Sequence edits to a minibinder against a TIGR04076 family protein

The target is a TIGR04076 family protein, or possibly one domain of it, from unclassified Candidatus Bathyarchaeota: MLKPGPIFKELAAGTVTPECGRFKVGTEYTSKALNIPDGFCAWAWADIQRDVAHLAMGGDFPWISKKGSMVSCCTDGLRPVVFKLERIE

The starting binder has 81 residues: HKLEAKIFVLEQQSGEVSREVLENKRKYYKVVDFYRDGDKYIYVYKGPKSSGDPYYLYQIFEGDKVYVKGVDLNGKIIARN

In silico complex, binder last:
Amino acid sequence: MLKPGPIFKELAAGTVTPECGRFKVGTEYTSKALNIPDGFCAWAWADIQRDVAHLAMGGDFPWISKKGSMVSCCTDGLRPVVFKLERIE
Amino acid sequence: HKLEAKIFVLEQQSGEVSREVLENKRKYYKVVDFYRDGDKYIYVYKGPKSSGDPYYLYQIFEGDKVYVKGVDLNGKIIARN
Repeated sequence: MLKPGPIFKELAAGTVTPECGRFKVGTEYTSKALNIPDGFCAWAWADIQRDVAHLAMGGDFPWISKKGSMVSCCTDGLRPVVFKLERIE
Repeated sequence: HKLEAKIFVLEQQSGEVSREVLENKRKYYKVVDFYRDGDKYIYVYKGPKSSGDPYYLYQIFEGDKVYVKGVDLNGKIIARN
């Protein structure tokens, strides 16, 4: 459930919606050969590609209990999107 | 390795949860170099430590595109797009 915070209410232009229009919760993408998936937001890709690359090359993250997985996000200051990443074996 | 990963859109947030994710990423990736090569801007990170062999991760910005490559400690490219 998304709720606008105080900064969103103060600073977002009147036409900006509280939810990012680039993504729909539950949508799945596949990155192949470390490339941006078709239809993926370029901003979000710049933020998560390091995590995608590390996982895809066989790496893991110490704060994530399940090997081959990661939780990452874009850096949209108003309405960030959270992603789960999974290595394809 | 297949060099493939799935990406699932979990949720959209008002910012606070995303900060925790970003804080973990900041302390785990260490920028060890930054330079320009013509119109490209290149950040070099020391790769995450937890598992796998140590490596350098290059993030290459060219206009509105972003590329990545992994380079082992001997200078061999181990993955790229």

The site includes target strands spanning Gly26 to Lys32 and Val81 to Arg87, a helical stretch from Trp45 to Met57, and neighboring loops. The starting binder has no reliably modeled position on the target. All structures here are computed, and every effect on binding is a prediction drawn from them, not a measurement. Each round edits the best design so far, called the parent, and is compared with it.

Round 1. G15N replaces a glycine in the binder's first helix, which has no contacts to assign while the complex is unresolved. If edited in this way, the binder is predicted to bind more strongly, and the variant becomes the parent. The binder now has a defined position, with Asn15 against target Pro80. One contact hardly explains this, and replacing a flexible glycine may also steady the local backbone.

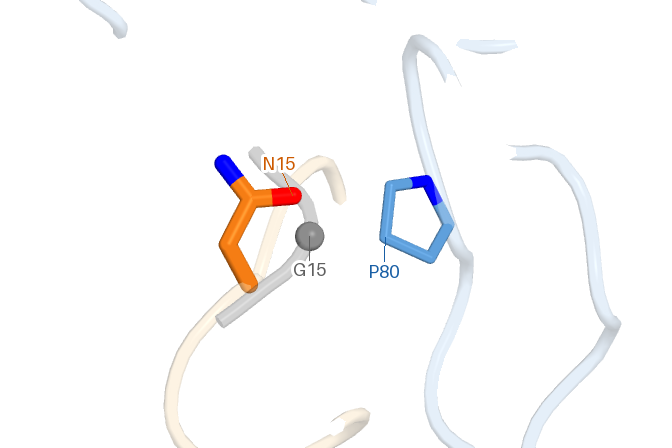
G15N beside target Pro80, with the old side chain in gray, the new in orange and target residues in blue. These views use one predicted model apiece and draw its polar contacts as dashes; only those that persist from model to model count as bonds in the text.

Round 2. In E11D+I78S, binder Glu11 of the first strand packs on target Val82 and shares a backbone hydrogen bond with it, while Ile78 of the sixth strand grazes target Met57. Introducing the pair greatly decreases predicted affinity, and the parent stays. The variant cannot be placed reliably. Aspartate suits strands poorly and serine gives up hydrophobic bulk, so either edit could be responsible.

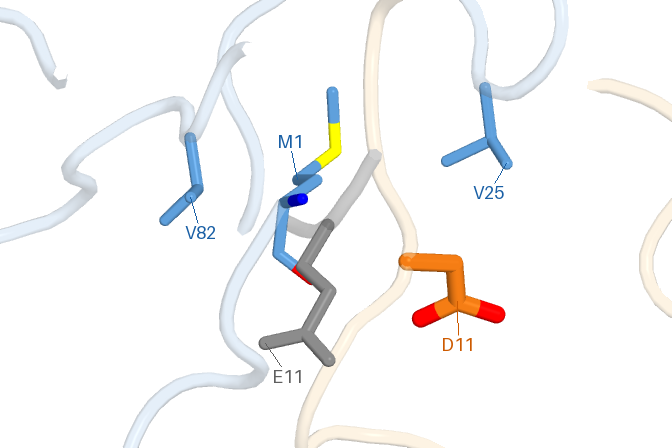
E11D with target Met1, Val25 and Val82.

Round 3. R80Y alters a sixth-strand arginine of the binder that only brushes target Ala33 and Leu34. The edit is predicted to be unfavorable for binding and is dropped. Tyr80 makes no lasting contact. Elsewhere, binder Ser50 meets target Gly59, and binder Gln13 loses a hydrogen bond to the backbone of target Leu78. These small shifts do not clearly explain the result.

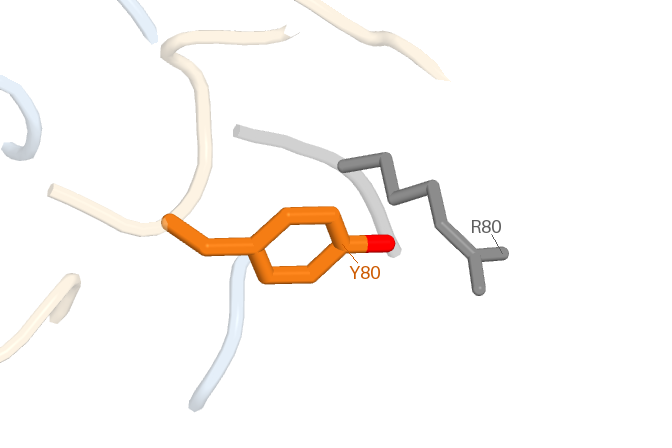
R80Y, with the old binder laid onto the new pose and no target residue near enough to draw.

Round 4. A5H changes binder Ala5, whose backbone hydrogen-bonds to that of target Ser31 from the first strand. The variant shows a large predicted loss of affinity and is set aside. The model no longer settles on a binding position. A bulky imidazole probably does not fit where the two backbones must lie close together.

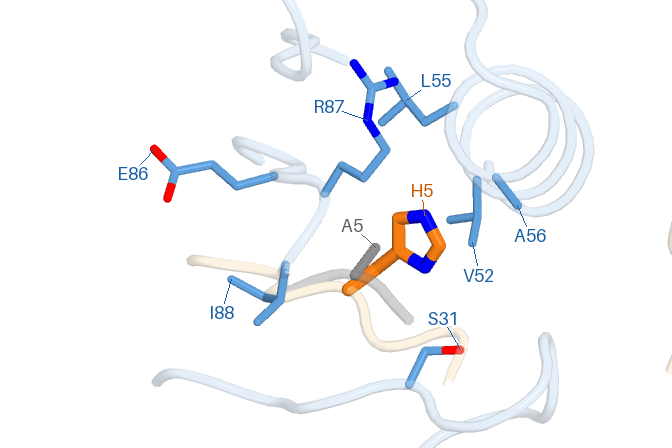
A5H with target Ser31, Val52, Leu55, Ala56, Glu86 and Ile88.

Round 5. P48E+K49L changes two residues of the binder's third strand, neither in regular contact with the target. With both edits, the binder is expected to bind more avidly, and this becomes the parent. Leu49 packs on target Met57, Glu48 lightly touches target His54 and Gly59, and binder Ser50 gains hydrogen bonds to the backbone of target Gly58. Binder Gln59 loses its contacts with target Ala46 and Arg50. Leucine is a natural partner for methionine, and removing proline may relax the strand, but the two contributions cannot be separated.

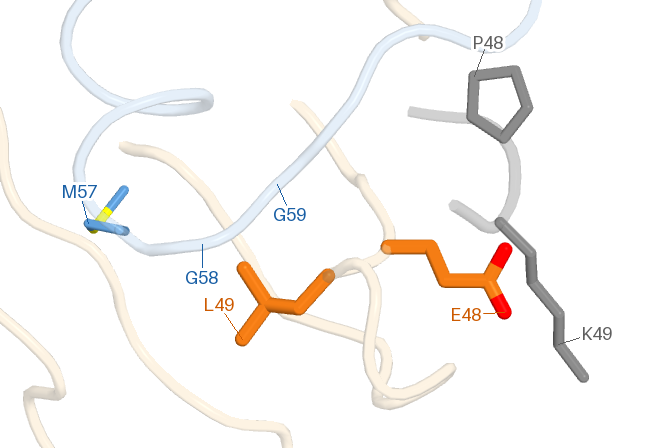
P48E+K49L with target Met57, Gly58 and Gly59, the old binder laid onto the new pose.

Round 6. K6Y+V9Q falls in the binder's first strand. Lys6 forms a salt bridge with target Glu28, pairs its backbone with Glu86 and packs on Ile88. Val9 sits among target Phe23, Lys24, Val25, Thr27 and Phe83, with backbone bonds to Gly26 and Thr27. If so edited, the binder is predicted to bind far less strongly, and the parent stands. Tyr6 still touches target Glu28 but cannot form the salt bridge. Gln9 gains bonds to the target backbone at Lys24 and Val25 but loses the Gly26 bond, and binder Glu11 unpairs from target Val82. The lost charge pair and a polar group in a largely nonpolar pocket are both plausible costs.

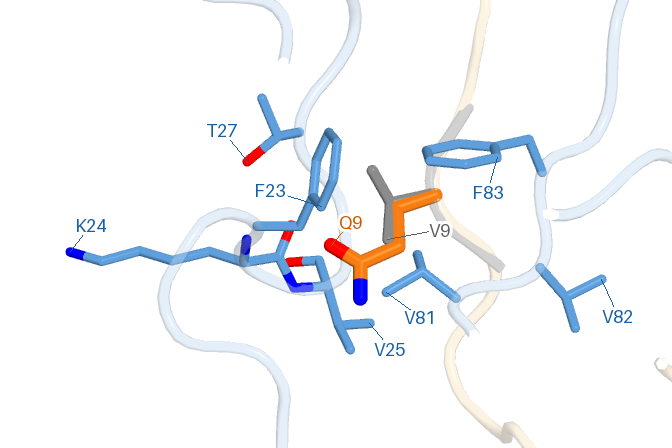
V9Q with target Phe23, Lys24, Val25, Thr27 and Phe83.

Round 7. I7P replaces a first-strand isoleucine that pairs its backbone with target Tyr29 and packs among target Pro37, Phe40, Ile48, Val52, Phe83 and Leu85. Introducing proline sharply decreases predicted affinity, and the edit is discarded. No dependable complex emerges. Proline lacks an amide hydrogen and distorts strands, so it probably compromises both the pairing and the filling of this hydrophobic pocket.

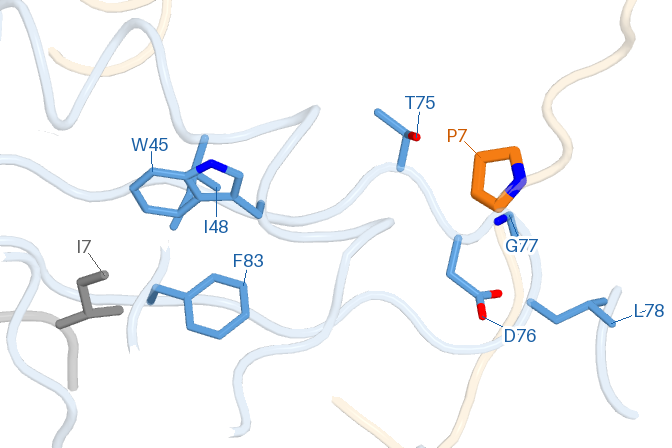
I7P laid onto the earlier design's pose, with target Trp45, Ile48, Leu78 and Phe83.

Round 8. Q13N shortens a binder loop residue that packs on target Pro4 and hydrogen-bonds to the backbones of target Pro18, Leu78 and Pro80. The edit is predicted to be favorable for binding and is carried forward. Asn13 keeps the Pro18 and Pro80 bonds but loses the other two contacts, while binder Glu11 gains packing on target Val82. The shorter amide may suit the turn out of the strand, although the contacts alone do not account for the gain.

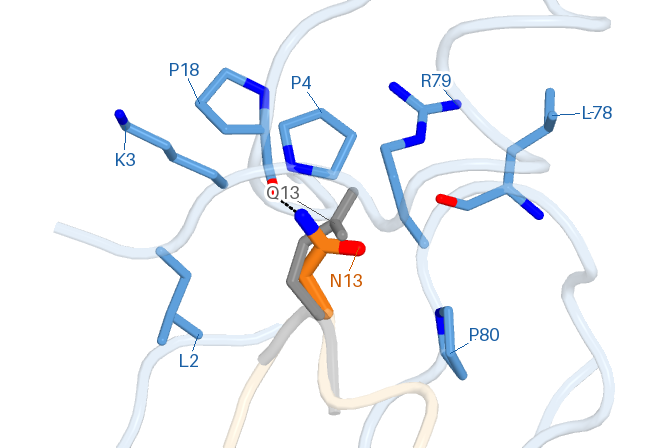
Q13N with target Pro4, Pro18, Leu78, Arg79 and Pro80.

Round 9. In Y29R+V66Q, binder loop residue Tyr29 packs on target Arg50 and Phe61 and hydrogen-bonds to Asp51 and the Arg50 backbone. Binder Val66, in the fifth strand, packs on target Ala46 and Gln49 and bonds to the latter through its backbone. The variant shows a large predicted loss and is not kept. Arg29 gives up the hydrogen bonds and the Phe61 contact and brings a positive charge close to target Arg50. Gln66 gains bonds to the backbones of target Ala42 and Ala46. Repulsion and lost aromatic packing are likely causes, though neither edit is tested alone.

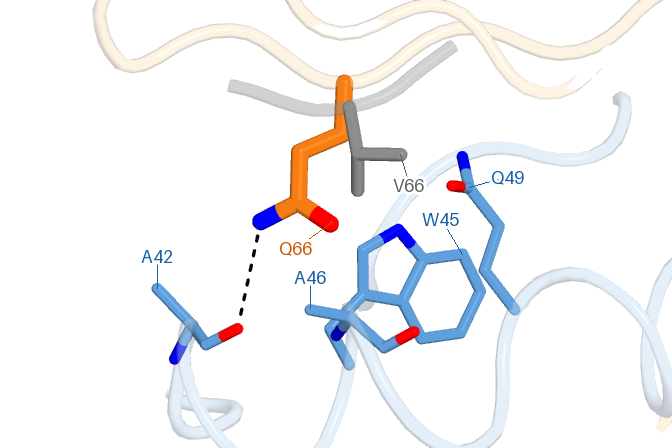
V66Q with target Ala42, Trp45, Ala46 and Gln49.

Round 10. A5E returns to the binder alanine paired with target Ser31. With glutamate here, the binder may well bind less avidly, according to the prediction, so Ala5 stays. Glu5 keeps the backbone bond and packs on target Val52, Ala56 and Glu86, but binder His1 and Lys2 lose contacts with target Met57, Gly58 and Glu89. Together with the histidine result, this suggests that larger polar side chains fit poorly here, and the nearby acid of target Glu86 may add a penalty.

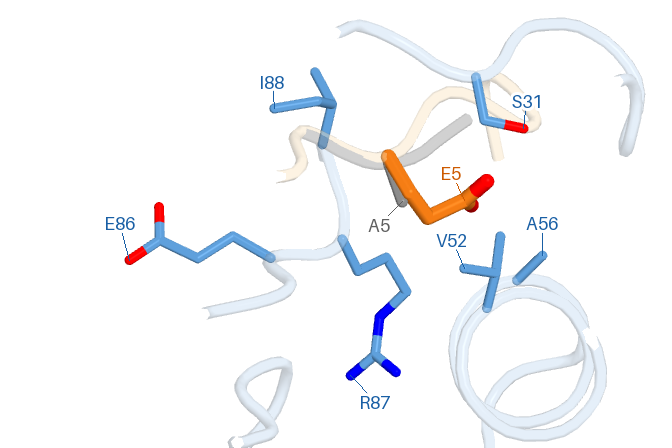
A5E with target Ser31, Val52, Ala56 and Glu86.

Round 11. G47L adds a side chain at a third-strand binder position with no consistent target contact. If given this edit, the binder is predicted to bind more strongly, and the variant becomes the parent. Leu47 packs on target His54. Binder Asn13 and Ile78 gain packing on target Pro4 and Met57, respectively, while binder Asn81 loses a hydrogen bond to target Asn35. Leucine probably covers histidine surface that glycine cannot reach, and it may also stiffen the strand.

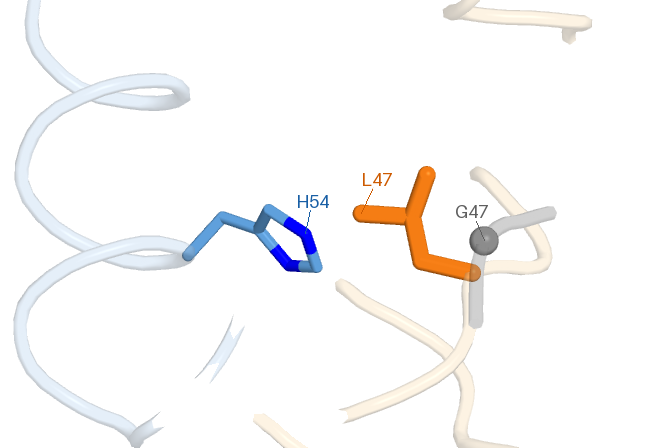
G47L beside target His54.

Round 12. F8R replaces a first-strand phenylalanine lying across target Glu28, Lys84 and Glu86, its backbone paired with Lys84. Introducing arginine leaves predicted affinity essentially unchanged, and the parent is retained. Arg8 preserves the pairing, packs on target Gly26 and Glu28, and forms a salt bridge with Glu28. On this charged surface, the ion pair appears to offset the lost aromatic packing.

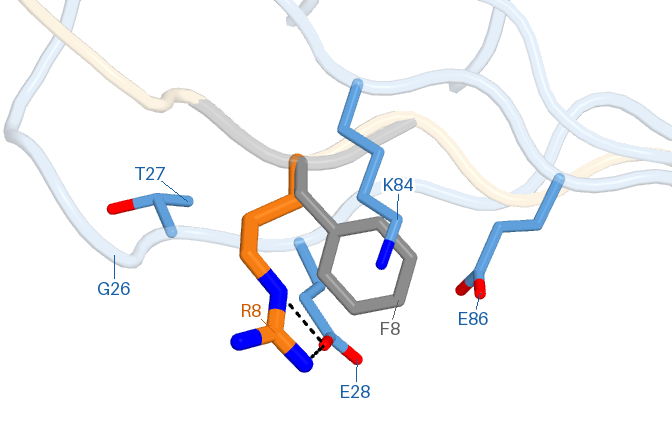
F8R with target Gly26, Glu28, Lys84 and Glu86.

Round 13. A79F enlarges a sixth-strand binder residue that rests on target Met57. The edit is predicted to be roughly neutral for binding and is not adopted. Phe79 also reaches target Leu34 and Ala53, but binder Ile7 loses contact with target Pro37 and Val52. The ring seems to fit this nonpolar patch at the price of small displacements elsewhere.

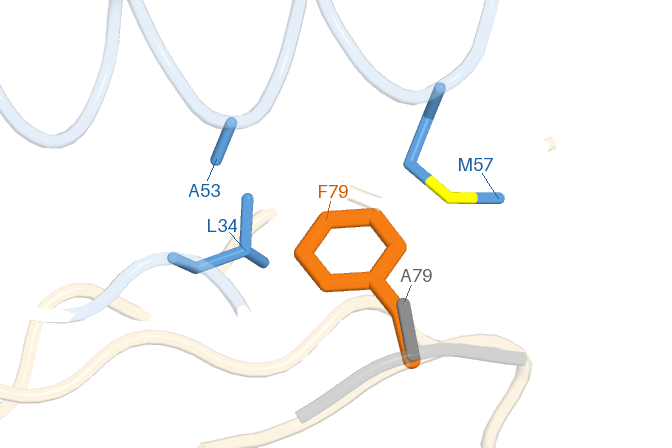
A79F with target Leu34, Ala53 and Met57.

Round 14. Y55D changes a tyrosine in the binder's fourth strand that hydrogen-bonds to target His54 and packs on both His54 and Met57. The variant shows a large predicted loss, and the parent stays. Asp55 has no persistent contact, and binder Leu47 also comes away from target His54, although binder Leu49 and Pro54 find new packing. A short, charged side chain probably cannot replace a ring that offers both nonpolar surface and a well-placed hydroxyl.

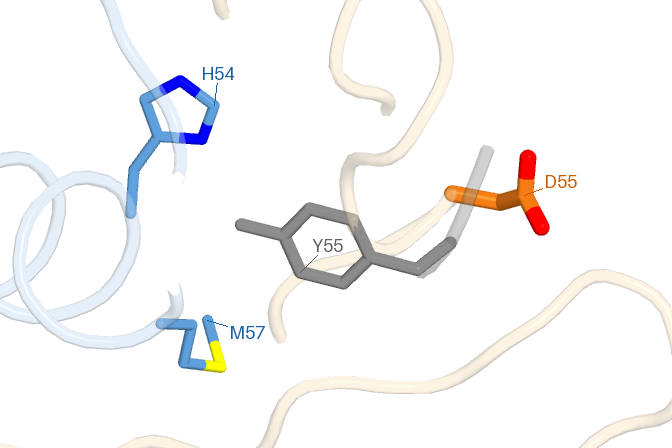
Y55D with target His54 and Met57.

Round 15. V9Y+V68W changes binder Val9, in its pocket by target Phe23 and Phe83, and fifth-strand Val68, which packs on target Leu34, Gln49 and Ala53. With these edits, the binder is expected to bind far less avidly, and both are dropped. Tyr9 reaches target Val81 but loses the Thr27 and Phe83 packing and the Gly26 backbone bond. Trp68 keeps the valine's partners and adds target Arg50. Either ring may be too large for its place.

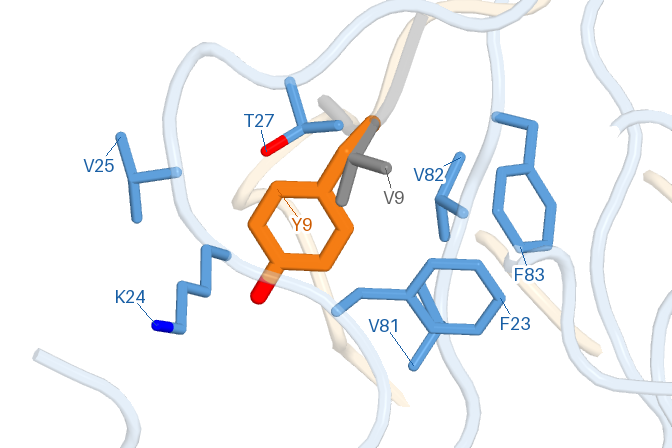
V9Y with target Phe23, Val25, Thr27, Val81 and Phe83.

Round 16. N81K alters the binder's last residue, which packs on target Leu34 and hydrogen-bonds to its backbone. If edited in this way, the binder is predicted to bind much less strongly, so Asn81 is kept. Lys81 touches target Leu34 and Asn35 without making the hydrogen bond, and binder Val68 loses its packing on Leu34. The short amide may pin this end of the binder, though the contact changes are modest for so large an effect.

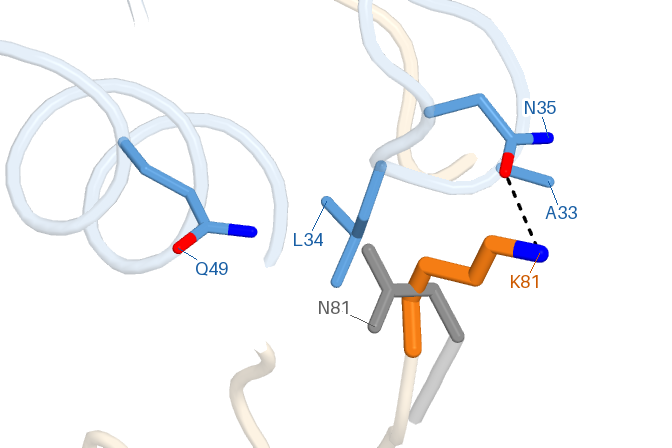
N81K with target Ala33, Leu34, Asn35 and Gln49.

Round 17. S18L replaces a serine in the binder's first helix that packs on target Cys73 and Pro80. Introducing leucine leaves predicted affinity about where it is, and the parent stands. Leu18 touches the same two residues, which suggests room for the extra bulk but little further surface to bury.

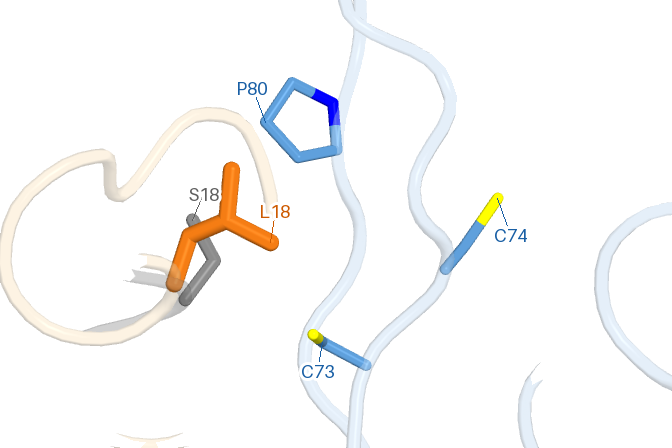
S18L with target Cys73, Cys74 and Pro80.

Round 18. V9F+V66Y changes two binder valines, Val9 in the pocket by target Phe83 and Val66 against target Ala46 and Gln49. The pair is predicted to be unfavorable for binding and is not kept. Phe9, like Tyr9, loses the Phe83 packing and the Gly26 bond. Tyr66 trades packing on target Gln49 for Trp45, and binder Gln12 and Tyr45 lose hydrogen bonds to target Phe23 and Arg50, respectively. All three replacements of Val9 break the Gly26 bond, which suggests a preference for a compact residue, but each comes with a second edit.

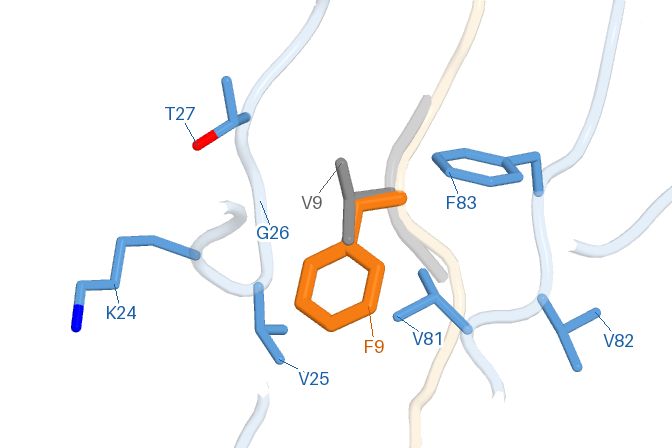
V9F with target Val25, Gly26, Thr27, Val81 and Phe83.

The best design is the parent from round 11, which carries Q13N+G15N+G47L+P48E+K49L. It has a confidently modeled interface and is predicted to bind far better than the starting binder.

Its sequence is: HKLEAKIFVLEQNSNEVSREVLENKRKYYKVVDFYRDGDKYIYVYKLELSSGDPYYLYQIFEGDKVYVKGVDLNGKIIARN

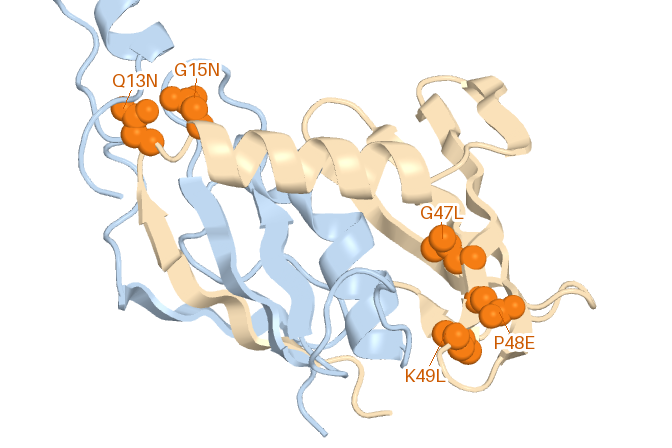
The final complex, with the target in pale blue, the binder in pale orange and side chains that differ from the start as orange spheres.

The predictions favor a binder whose first strand pairs with the target on both edges, along Gly26 to Ser31 and Val82 to Ile88. That strand does best with a small residue at binder position 5, isoleucine in the hydrophobic pocket at 7 and, less certainly, valine at 9. Binder position 8 accepts phenylalanine or arginine. Just beyond the strand, asparagines at 13 and 15 suit the region around target Pro80.

On the target's helix, the models favor nonpolar cover for His54 and Met57, supplied by binder Leu47, Tyr55 and probably Leu49. Target Arg50 and Asp51 appear to suit an aromatic hydrogen-bonding partner such as binder Tyr29, and Asp51 also forms a salt bridge with binder Lys25, which is never varied. Binder Asn81 is favored over lysine against target Leu34. Extra bulk at binder positions 18 and 79 is tolerated without predicted gain. The changes to avoid are proline in the pairing strand, large polar side chains at position 5, loss of the Tyr55 ring or the Asn81 amide and, on the evidence of paired edits, bulk at position 9 or positive charge beside target Arg50.